# Tuning a nanobody against a YlbF family regulator

The starting design is a 121-residue nanobody, modelled lying across the helices of a YlbF family regulator from Bacillota.

Target: MKKMTIIEKAHELGEMIKASKEMEALSLAEKVQQEDSDAQQLIADFNIKRLNLAREIQGGKISEEEAIKKNNEAFSEMVEKSESIKKYVEAKKQFDNLVNSVNNVINIYIMGEQQGCTHNCSTCGGCH

Starting nanobody: QVQLQESGGGLVQAGGSLRLSCAASGRLFYGDDMGWYRQAPGKERELVATISVGGSTFYADSVRGRFTIARDNAKNTVYLQMNSLNPEDTAVYYCNAQDDGDMYSLAPFYWGQGTQVTVSS

Predicted starting complex, target first:
Amino acid sequence: MKKMTIIEKAHELGEMIKASKEMEALSLAEKVQQEDSDAQQLIADFNIKRLNLAREIQGGKISEEEAIKKNNEAFSEMVEKSESIKKYVEAKKQFDNLVNSVNNVINIYIMGEQQGCTHNCSTCGGCH
Amino acid sequence: QVQLQESGGGLVQAGGSLRLSCAASGRLFYGDDMGWYRQAPGKERELVATISVGGSTFYADSVRGRFTIARDNAKNTVYLQMNSLNPEDTAVYYCNAQDDGDMYSLAPFYWGQGTQVTVSS
Repeated sequence: MKKMTIIEKAHELGEMIKASKEMEALSLAEKVQQEDSDAQQLIADFNIKRLNLAREIQGGKISEEEAIKKNNEAFSEMVEKSESIKKYVEAKKQFDNLVNSVNNVINIYIMGEQQGCTHNCSTCGGCH
Repeated sequence: QVQLQESGGGLVQAGGSLRLSCAASGRLFYGDDMGWYRQAPGKERELVATISVGGSTFYADSVRGRFTIARDNAKNTVYLQMNSLNPEDTAVYYCNAQDDGDMYSLAPFYWGQGTQVTVSS
């Protein structure tokens, strides 16, 4: 049996992720959400609300903690108003869990047995 | 951090065309959902078009059939082709990028500085 290179293995992994049930579900949910005009308007409204919250933090009108609370409330309201958004969020969570699991395995070998940290700004200090 | 740079705005006569570009730099590991919004003087910012990571598009009714959004993931760039422009399209156009995994967070919503589009009659 021929030994594969690191890059060949990475391609194989990518093909498996692309063929996964998680990616299939996400792709379907994404398409449904994109074709749902009410959902697209709700998302736009949410993005504008987030912009306004960021301006209020910068202007000193609210604390970051208050803004996080308002953001979470606005997000929850958006999801409750739209079945296609709700299904997308659920599918995205499952897909992200798969990707995070893959990354954690890779990180075991690069970083050692450490990482419980995610890209959550509140837990590991990393935010992008 | 993601930084967004819009370009391609300007003055154009009614019936004309413009192509806006939005280049993203920084983290685009998976790619973000991208969009164009616009804000006319005295009005609230409004959605123009979005394009998902997978390439699915959405257009506001006011621009459907005239505007086309596209992305080039290799260049981390989204484009807005604007045809058959009329004076009602006059606005500052803003690019937006959003990582869907961060819909709960305030930190990662990304807007450009905007580019002015002016359509003369």

Numbering is sequential along each chain, with no antibody scheme. Every structure and binding effect here comes from prediction, not from laboratory measurement.

The binder's CDR2 meets target Glu30, Gln34 and Gln40, while its CDR1 residue Asp33 lies near Glu30. Its framework covers target Ala44, Asn47, Ile48 and Leu51, and CDR3 reaches Arg50, Asn71, Phe75, Tyr88 and Lys92. Each round is compared with the incumbent, the best design so far.

## Round 1: S56N

Problem: Which way does predicted affinity move with S56N in CDR2?

Solution: Upward. Binder Ser56 rests against target Gln34. Asn56 keeps that contact, adds a backbone hydrogen bond to it and reaches Lys31, so the longer polar side chain seems to suit this polar surface. In CDR3, Met103 and Tyr104 also pick up target Tyr88 and Val89, respectively. S56N is carried forward.

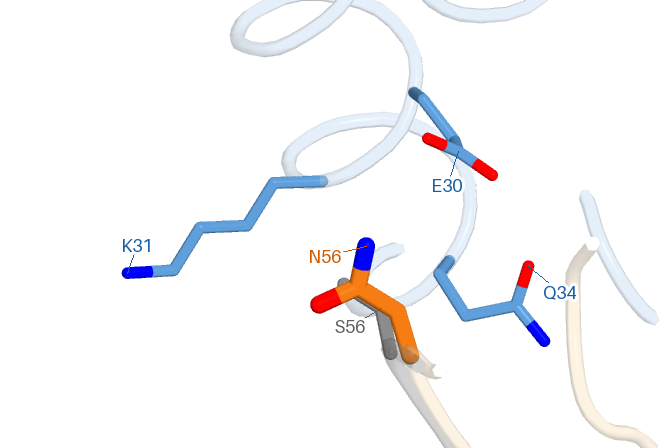
S56N near target Glu30, Lys31 and Gln34, with the old side chain gray, the new one orange and target residues blue. Only one of the repeated predictions is pictured each time, with dashes for its possible hydrogen bonds; the discussion ignores those that don't recur across predictions.

## Round 2: L106R+F109I

Problem: In which direction, if any, does modelled binding change with L106R+F109I in CDR3?

Solution: Downward. In the incumbent, Leu106 lies against target Ile68, Asn71 and Asn72, and Phe109 against Arg50 and Leu51. The variant cannot be placed reliably on the target. Losing hydrophobic packing may be responsible, but neither substitution can be singled out, and both are dropped.

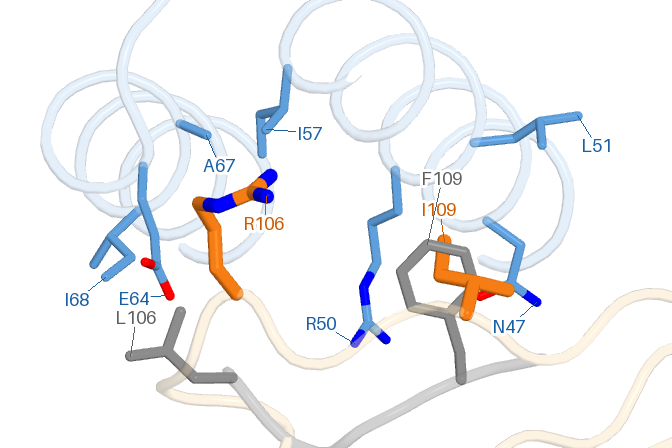
L106R+F109I laid onto the earlier pose, near target residues including Arg50, Leu51 and Ile68.

## Round 3: M103P

Problem: Is the CDR3 variant M103P predicted to be a stronger binder, a weaker binder or unchanged?

Solution: Essentially unchanged. Binder Met103 touches target Tyr88, whereas proline only grazes Asn71. The methionine contact appears dispensable, but with nothing gained the incumbent stays.

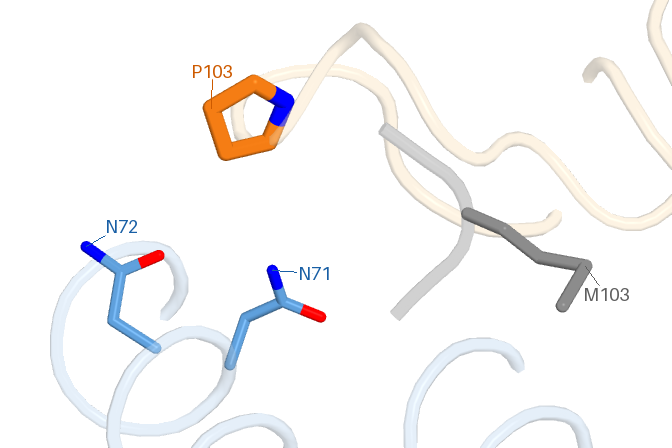
M103P near target Asn71 and Asn72, with the old binder laid onto the new pose.

## Round 4: Q98V

Problem: Does Q98V in CDR3 raise, lower or preserve predicted binding?

Solution: It raises it. The incumbent's Gln98 only brushes target Asn47 and Arg50, and valine brushes just Asn47. The Tyr88 and Val89 contacts from round 1 disappear too, so contacts do not explain the gain. Q98V joins the incumbent.

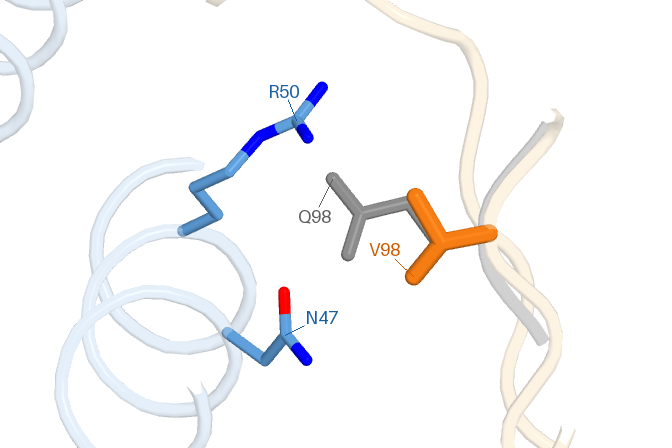
Q98V beside target Asn47 and Arg50.

## Round 5: S105L

Problem: Would S105L in CDR3 be expected to make binding worse or better?

Solution: Worse. Binder Ser105 hydrogen-bonds to target Asn72 and nestles against Phe75. Leucine loses both and merely skims Arg50 and Asn71, suggesting that the site suits a small hydroxyl-bearing side chain. Serine stays.

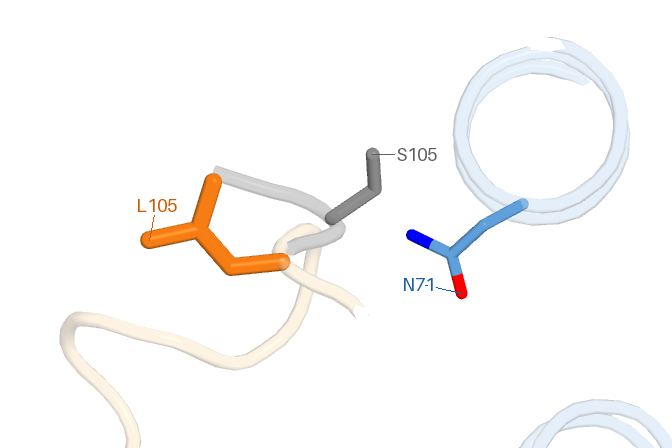
S105L near target Asn71, with the old binder laid onto the new pose.

## Round 6: A107S

Problem: Where does predicted affinity go with A107S in CDR3?

Solution: It stays about level. Both residues hydrogen-bond to target Arg50 through the backbone, which may be why the extra hydroxyl matters little. Binder Phe58 gains a contact with target Gln34, but the incumbent stands.

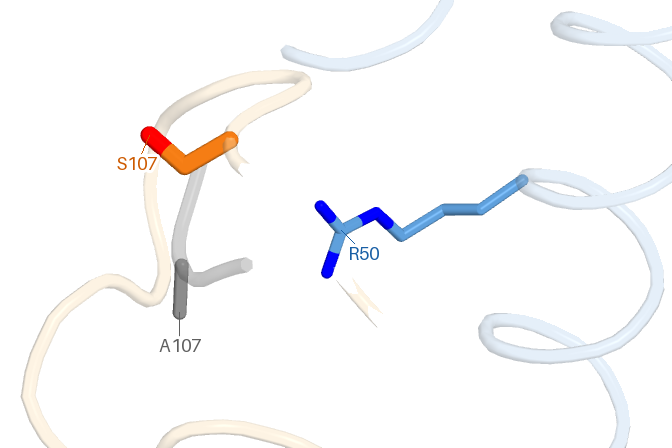
A107S beside target Arg50, with the old binder laid onto the new pose.

## Round 7: T50A

Problem: For T50A in CDR2, what is the direction of any computed change in binding?

Solution: Sharply downward. Binder Thr50 hydrogen-bonds to target Gln34 and Gln40. Alanine has no hydroxyl to offer these amides, and the model finds no convincing way to dock the variant. Thr50 looks like an anchor and is retained.

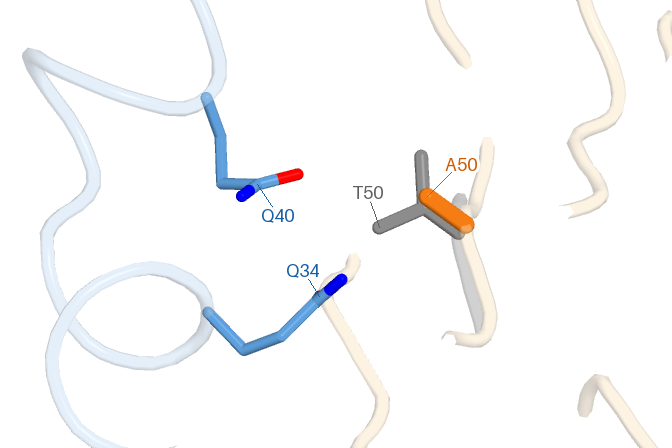
T50A beside target Gln34 and Gln40.

## Round 8: D102N

Problem: Which prediction fits D102N in CDR3: stronger, weaker or no change?

Solution: Weaker. Binder Asp102 has no consistent partner, while Asn102 makes a backbone hydrogen bond to target Arg50. Asp100, Tyr104 and Leu106 also gain packing, against target Lys92, Phe75 and Leu53 in turn. These additions do not account for the decline, though losing a negative charge near Arg50 might. Aspartate stays.

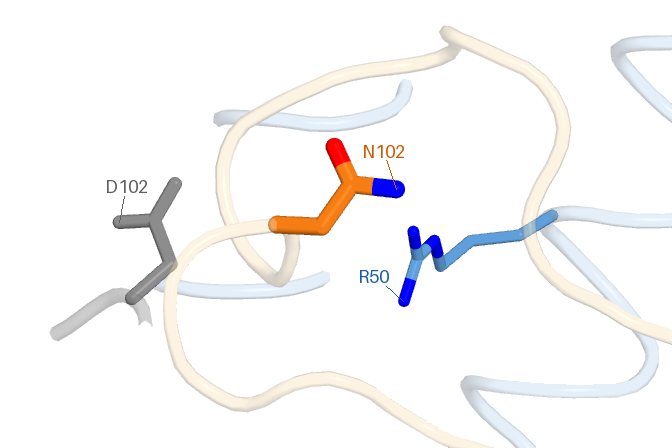
D102N near target Arg50, with the old binder laid onto the new pose.

## Round 9: F109L

Problem: Is modelled binding raised, lowered or preserved by F109L in CDR3?

Solution: Lowered. Binder Phe109 leans on target Arg50, and leucine touches both Arg50 and Asn47. Contact survives, so the difference may lie in its quality: a flat aromatic ring can lie along an arginine as a branched chain cannot. The incumbent holds.

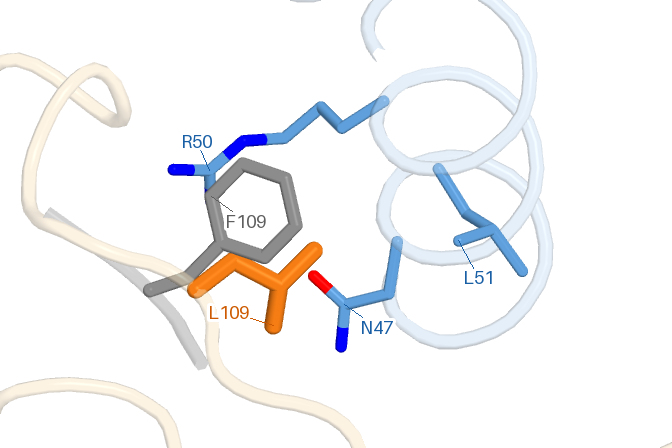
F109L near target Asn47, Arg50 and Leu51.

## Round 10: G101I+S105N

Problem: Would the CDR3 pair G101I+S105N make the predicted binding better or worse?

Solution: Worse. Binder position 101 hardly reaches target Lys92 with either residue. Asn105 gives up serine's contacts with target Asn72 and Phe75 and only grazes Asn71, although Tyr104 now meets Phe75. This echoes S105L, but replacing a flexible glycine could also contribute. Neither substitution is kept.

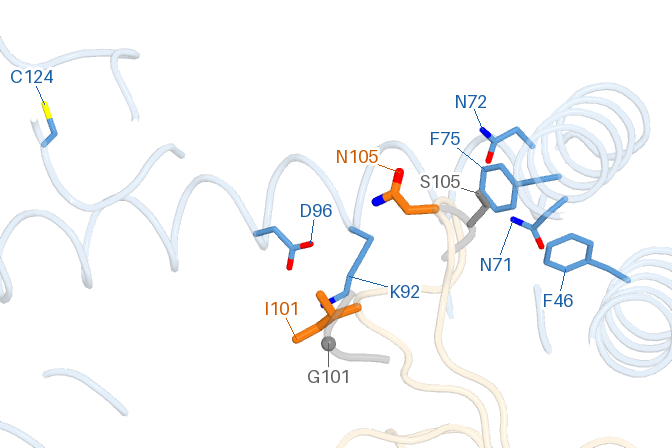
G101I+S105N amid target residues including Asn71, Asn72, Phe75 and Lys92.

## Round 11: D33H

Problem: Which way does D33H in CDR1 move the computed affinity?

Solution: Upward. Binder Asp33 puts a negative charge beside target Glu30. Histidine removes that likely repulsion and hydrogen-bonds to target Tyr88. Meanwhile, binder Asp100 gains packing and a salt bridge with Lys92, and Tyr104 settles against Phe75. Both charge relief and the new bonds plausibly help, and D33H is carried forward.

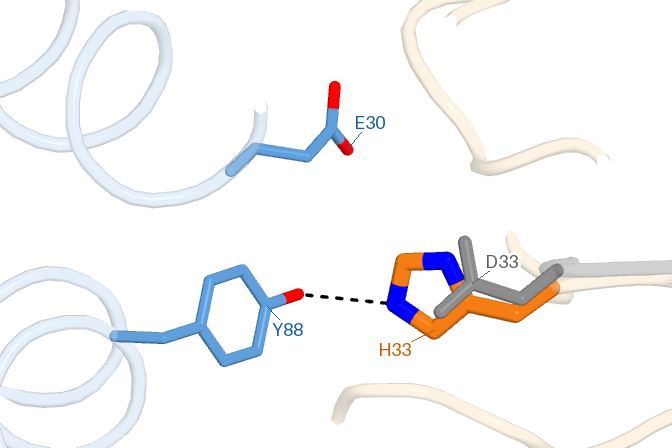
D33H with target Glu30 and Tyr88.

## Round 12: G54F+F58Y

Problem: For G54F+F58Y in CDR2, in which direction does predicted binding change, if at all?

Solution: Upward. Binder Gly54 offers only a backbone hydrogen bond to target Glu30. Phe54 keeps it and spreads its ring over Met23, Leu26, Ser27 and Glu30. Tyr58 covers target Ser37 and Gln40 just as Phe58 does.

In CDR3, Asp100 gains packing with target Tyr88 but loses its Lys92 salt bridge, Ser105 loses a backbone bond to Arg50, and Leu106 leaves Leu53. Covering the partly hydrophobic patch around Met23 and Leu26 is a plausible benefit, but neither substitution is tested alone. Both enter the incumbent.

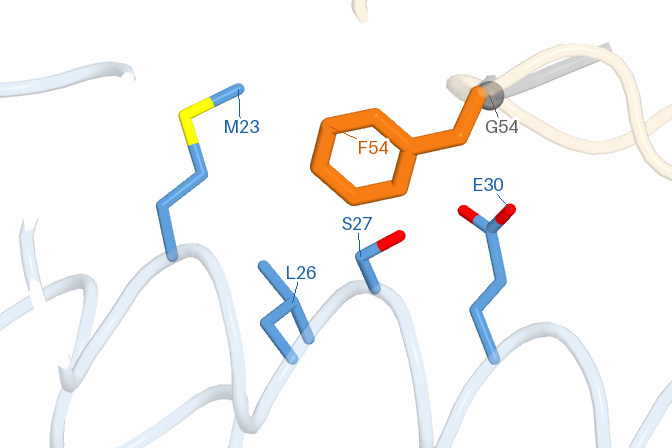
G54F beside target Met23, Leu26, Ser27 and Glu30.

## Round 13: F109Y

Problem: Does the model sort F109Y in CDR3 as stronger, weaker or unchanged?

Solution: Weaker. Binder Phe109 now sits against target Arg50 and Leu51, whereas tyrosine makes no lasting contact. The backbone bond to Arg50 shifts from Ala107 to Ser105, and Leu106 meets target Ala67. The added hydroxyl seems to fit poorly and disturb the loop, so an aromatic ring alone is not enough. Phenylalanine stays.

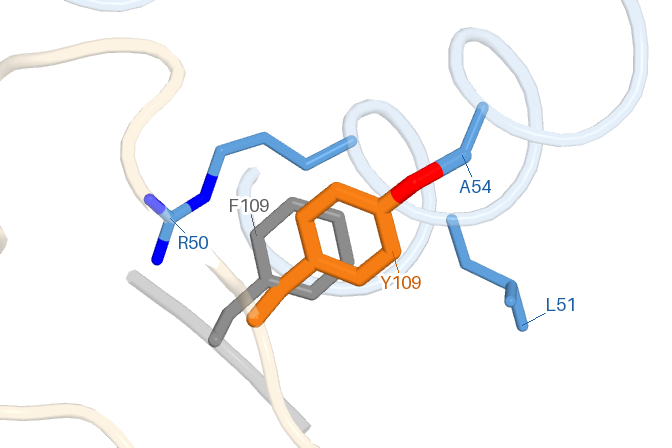
F109Y near target Arg50, Leu51 and Ala54.

## Round 14: I51L

Problem: Is I51L in CDR2 expected to raise, lower or preserve binding?

Solution: It roughly preserves it. Either side chain makes only glancing contact with target Gln34, consistent with a minor role at the interface. Binder Asp100 loses its packing against target Tyr88 at no evident cost. The incumbent is unchanged.

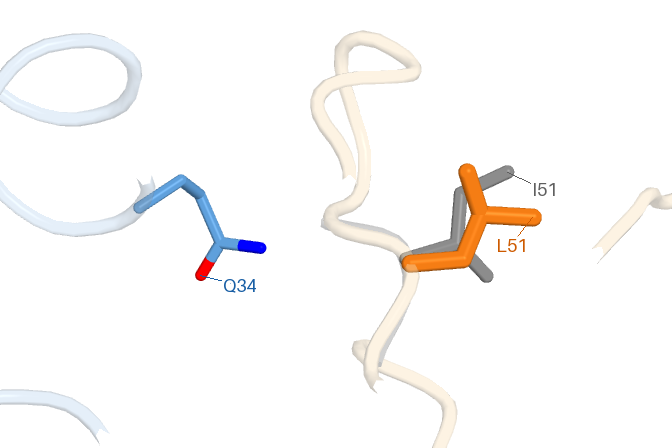
I51L near target Gln34.

## Round 15: F109A

Problem: Would F109A in CDR3 leave the modelled binding worse or better?

Solution: Worse. The binder trades a ring lying against target Arg50 and Leu51 for a methyl group that scarcely reaches Asn47 and Arg50. Alanine is probably too small to cover this surface, and it is not adopted.

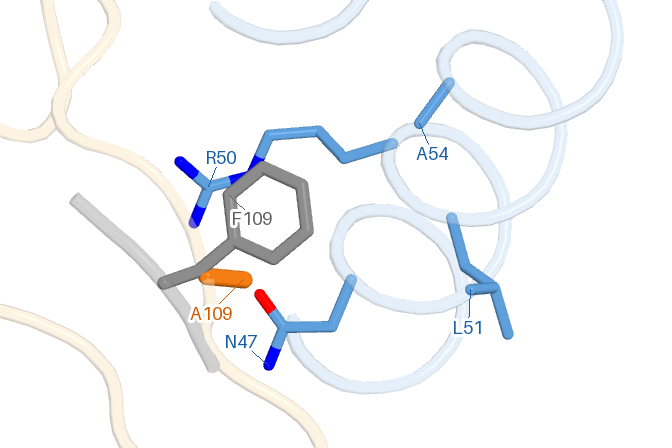
F109A near target Asn47, Arg50, Leu51 and Ala54.

## Round 16: F109K

Problem: Which way does predicted affinity go with F109K in CDR3?

Solution: Downward. Lysine keeps no stable hold on the target, forfeiting phenylalanine's contacts with Arg50 and Leu51. A flexible, positively charged chain is probably a poor neighbor for an arginine and a leucine. The incumbent keeps Phe109.

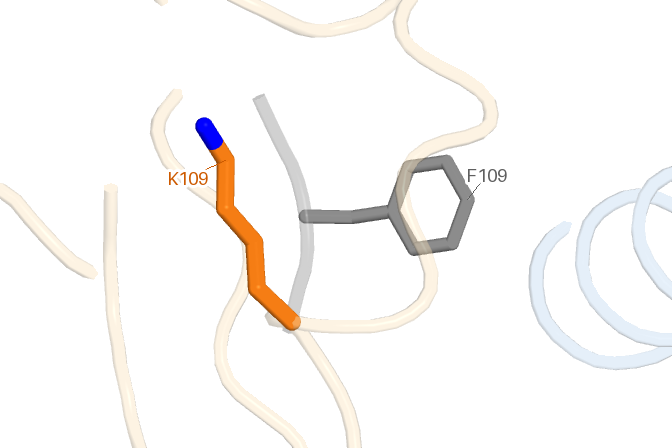
F109K with the old binder laid onto the new pose and no target residue close enough to draw.

## The final design

The best design is the round 12 incumbent, carrying D33H+G54F+S56N+F58Y+Q98V. It is predicted to bind far better than the start, with a confidently modelled interface.

Final nanobody: QVQLQESGGGLVQAGGSLRLSCAASGRLFYGDHMGWYRQAPGKERELVATISVFGNTYYADSVRGRFTIARDNAKNTVYLQMNSLNPEDTAVYYCNAVDDGDMYSLAPFYWGQGTQVTVSS

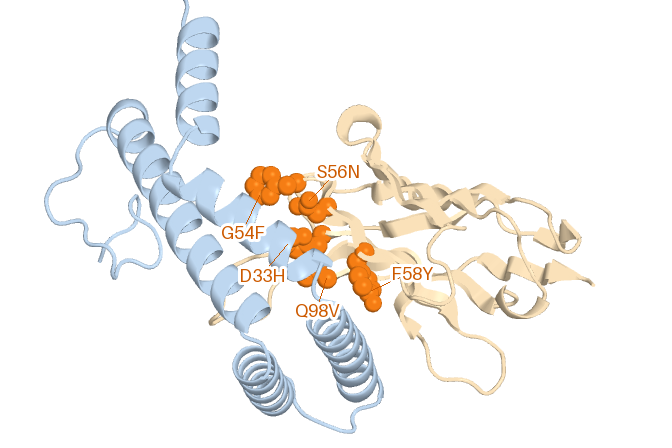
The whole final complex, with the target pale blue, the binder pale orange and side chains that differ from the start as orange spheres.

## What this target wants

The predictions favor a polar CDR2 core: Thr50 bonding to target Gln34 and Gln40, Ser52 and the loop backbone holding Glu30, and Asn56 reaching Glu30, Lys31 and Gln34. Beside target Glu30 and Tyr88, they prefer histidine to an acid at binder position 33. Phe54 over target Met23 and Leu26 and Tyr58 over Ser37 and Gln40 are supported as a pair. Framework Tyr37, Leu47 and Trp111 cover the target from Gln40 to Leu51, though they are never varied.

In CDR3, the predictions favor valine at 98, aspartate at 102, a small serine at 105 and phenylalanine at 109 against target Arg50 and Leu51. Binder positions 51, 103 and 107 tolerate the single alternative tried at each. The changes to avoid, by these models, are removing the Thr50 hydroxyl, neutralizing Asp102, enlarging Ser105 and replacing Phe109, even with its close relative tyrosine.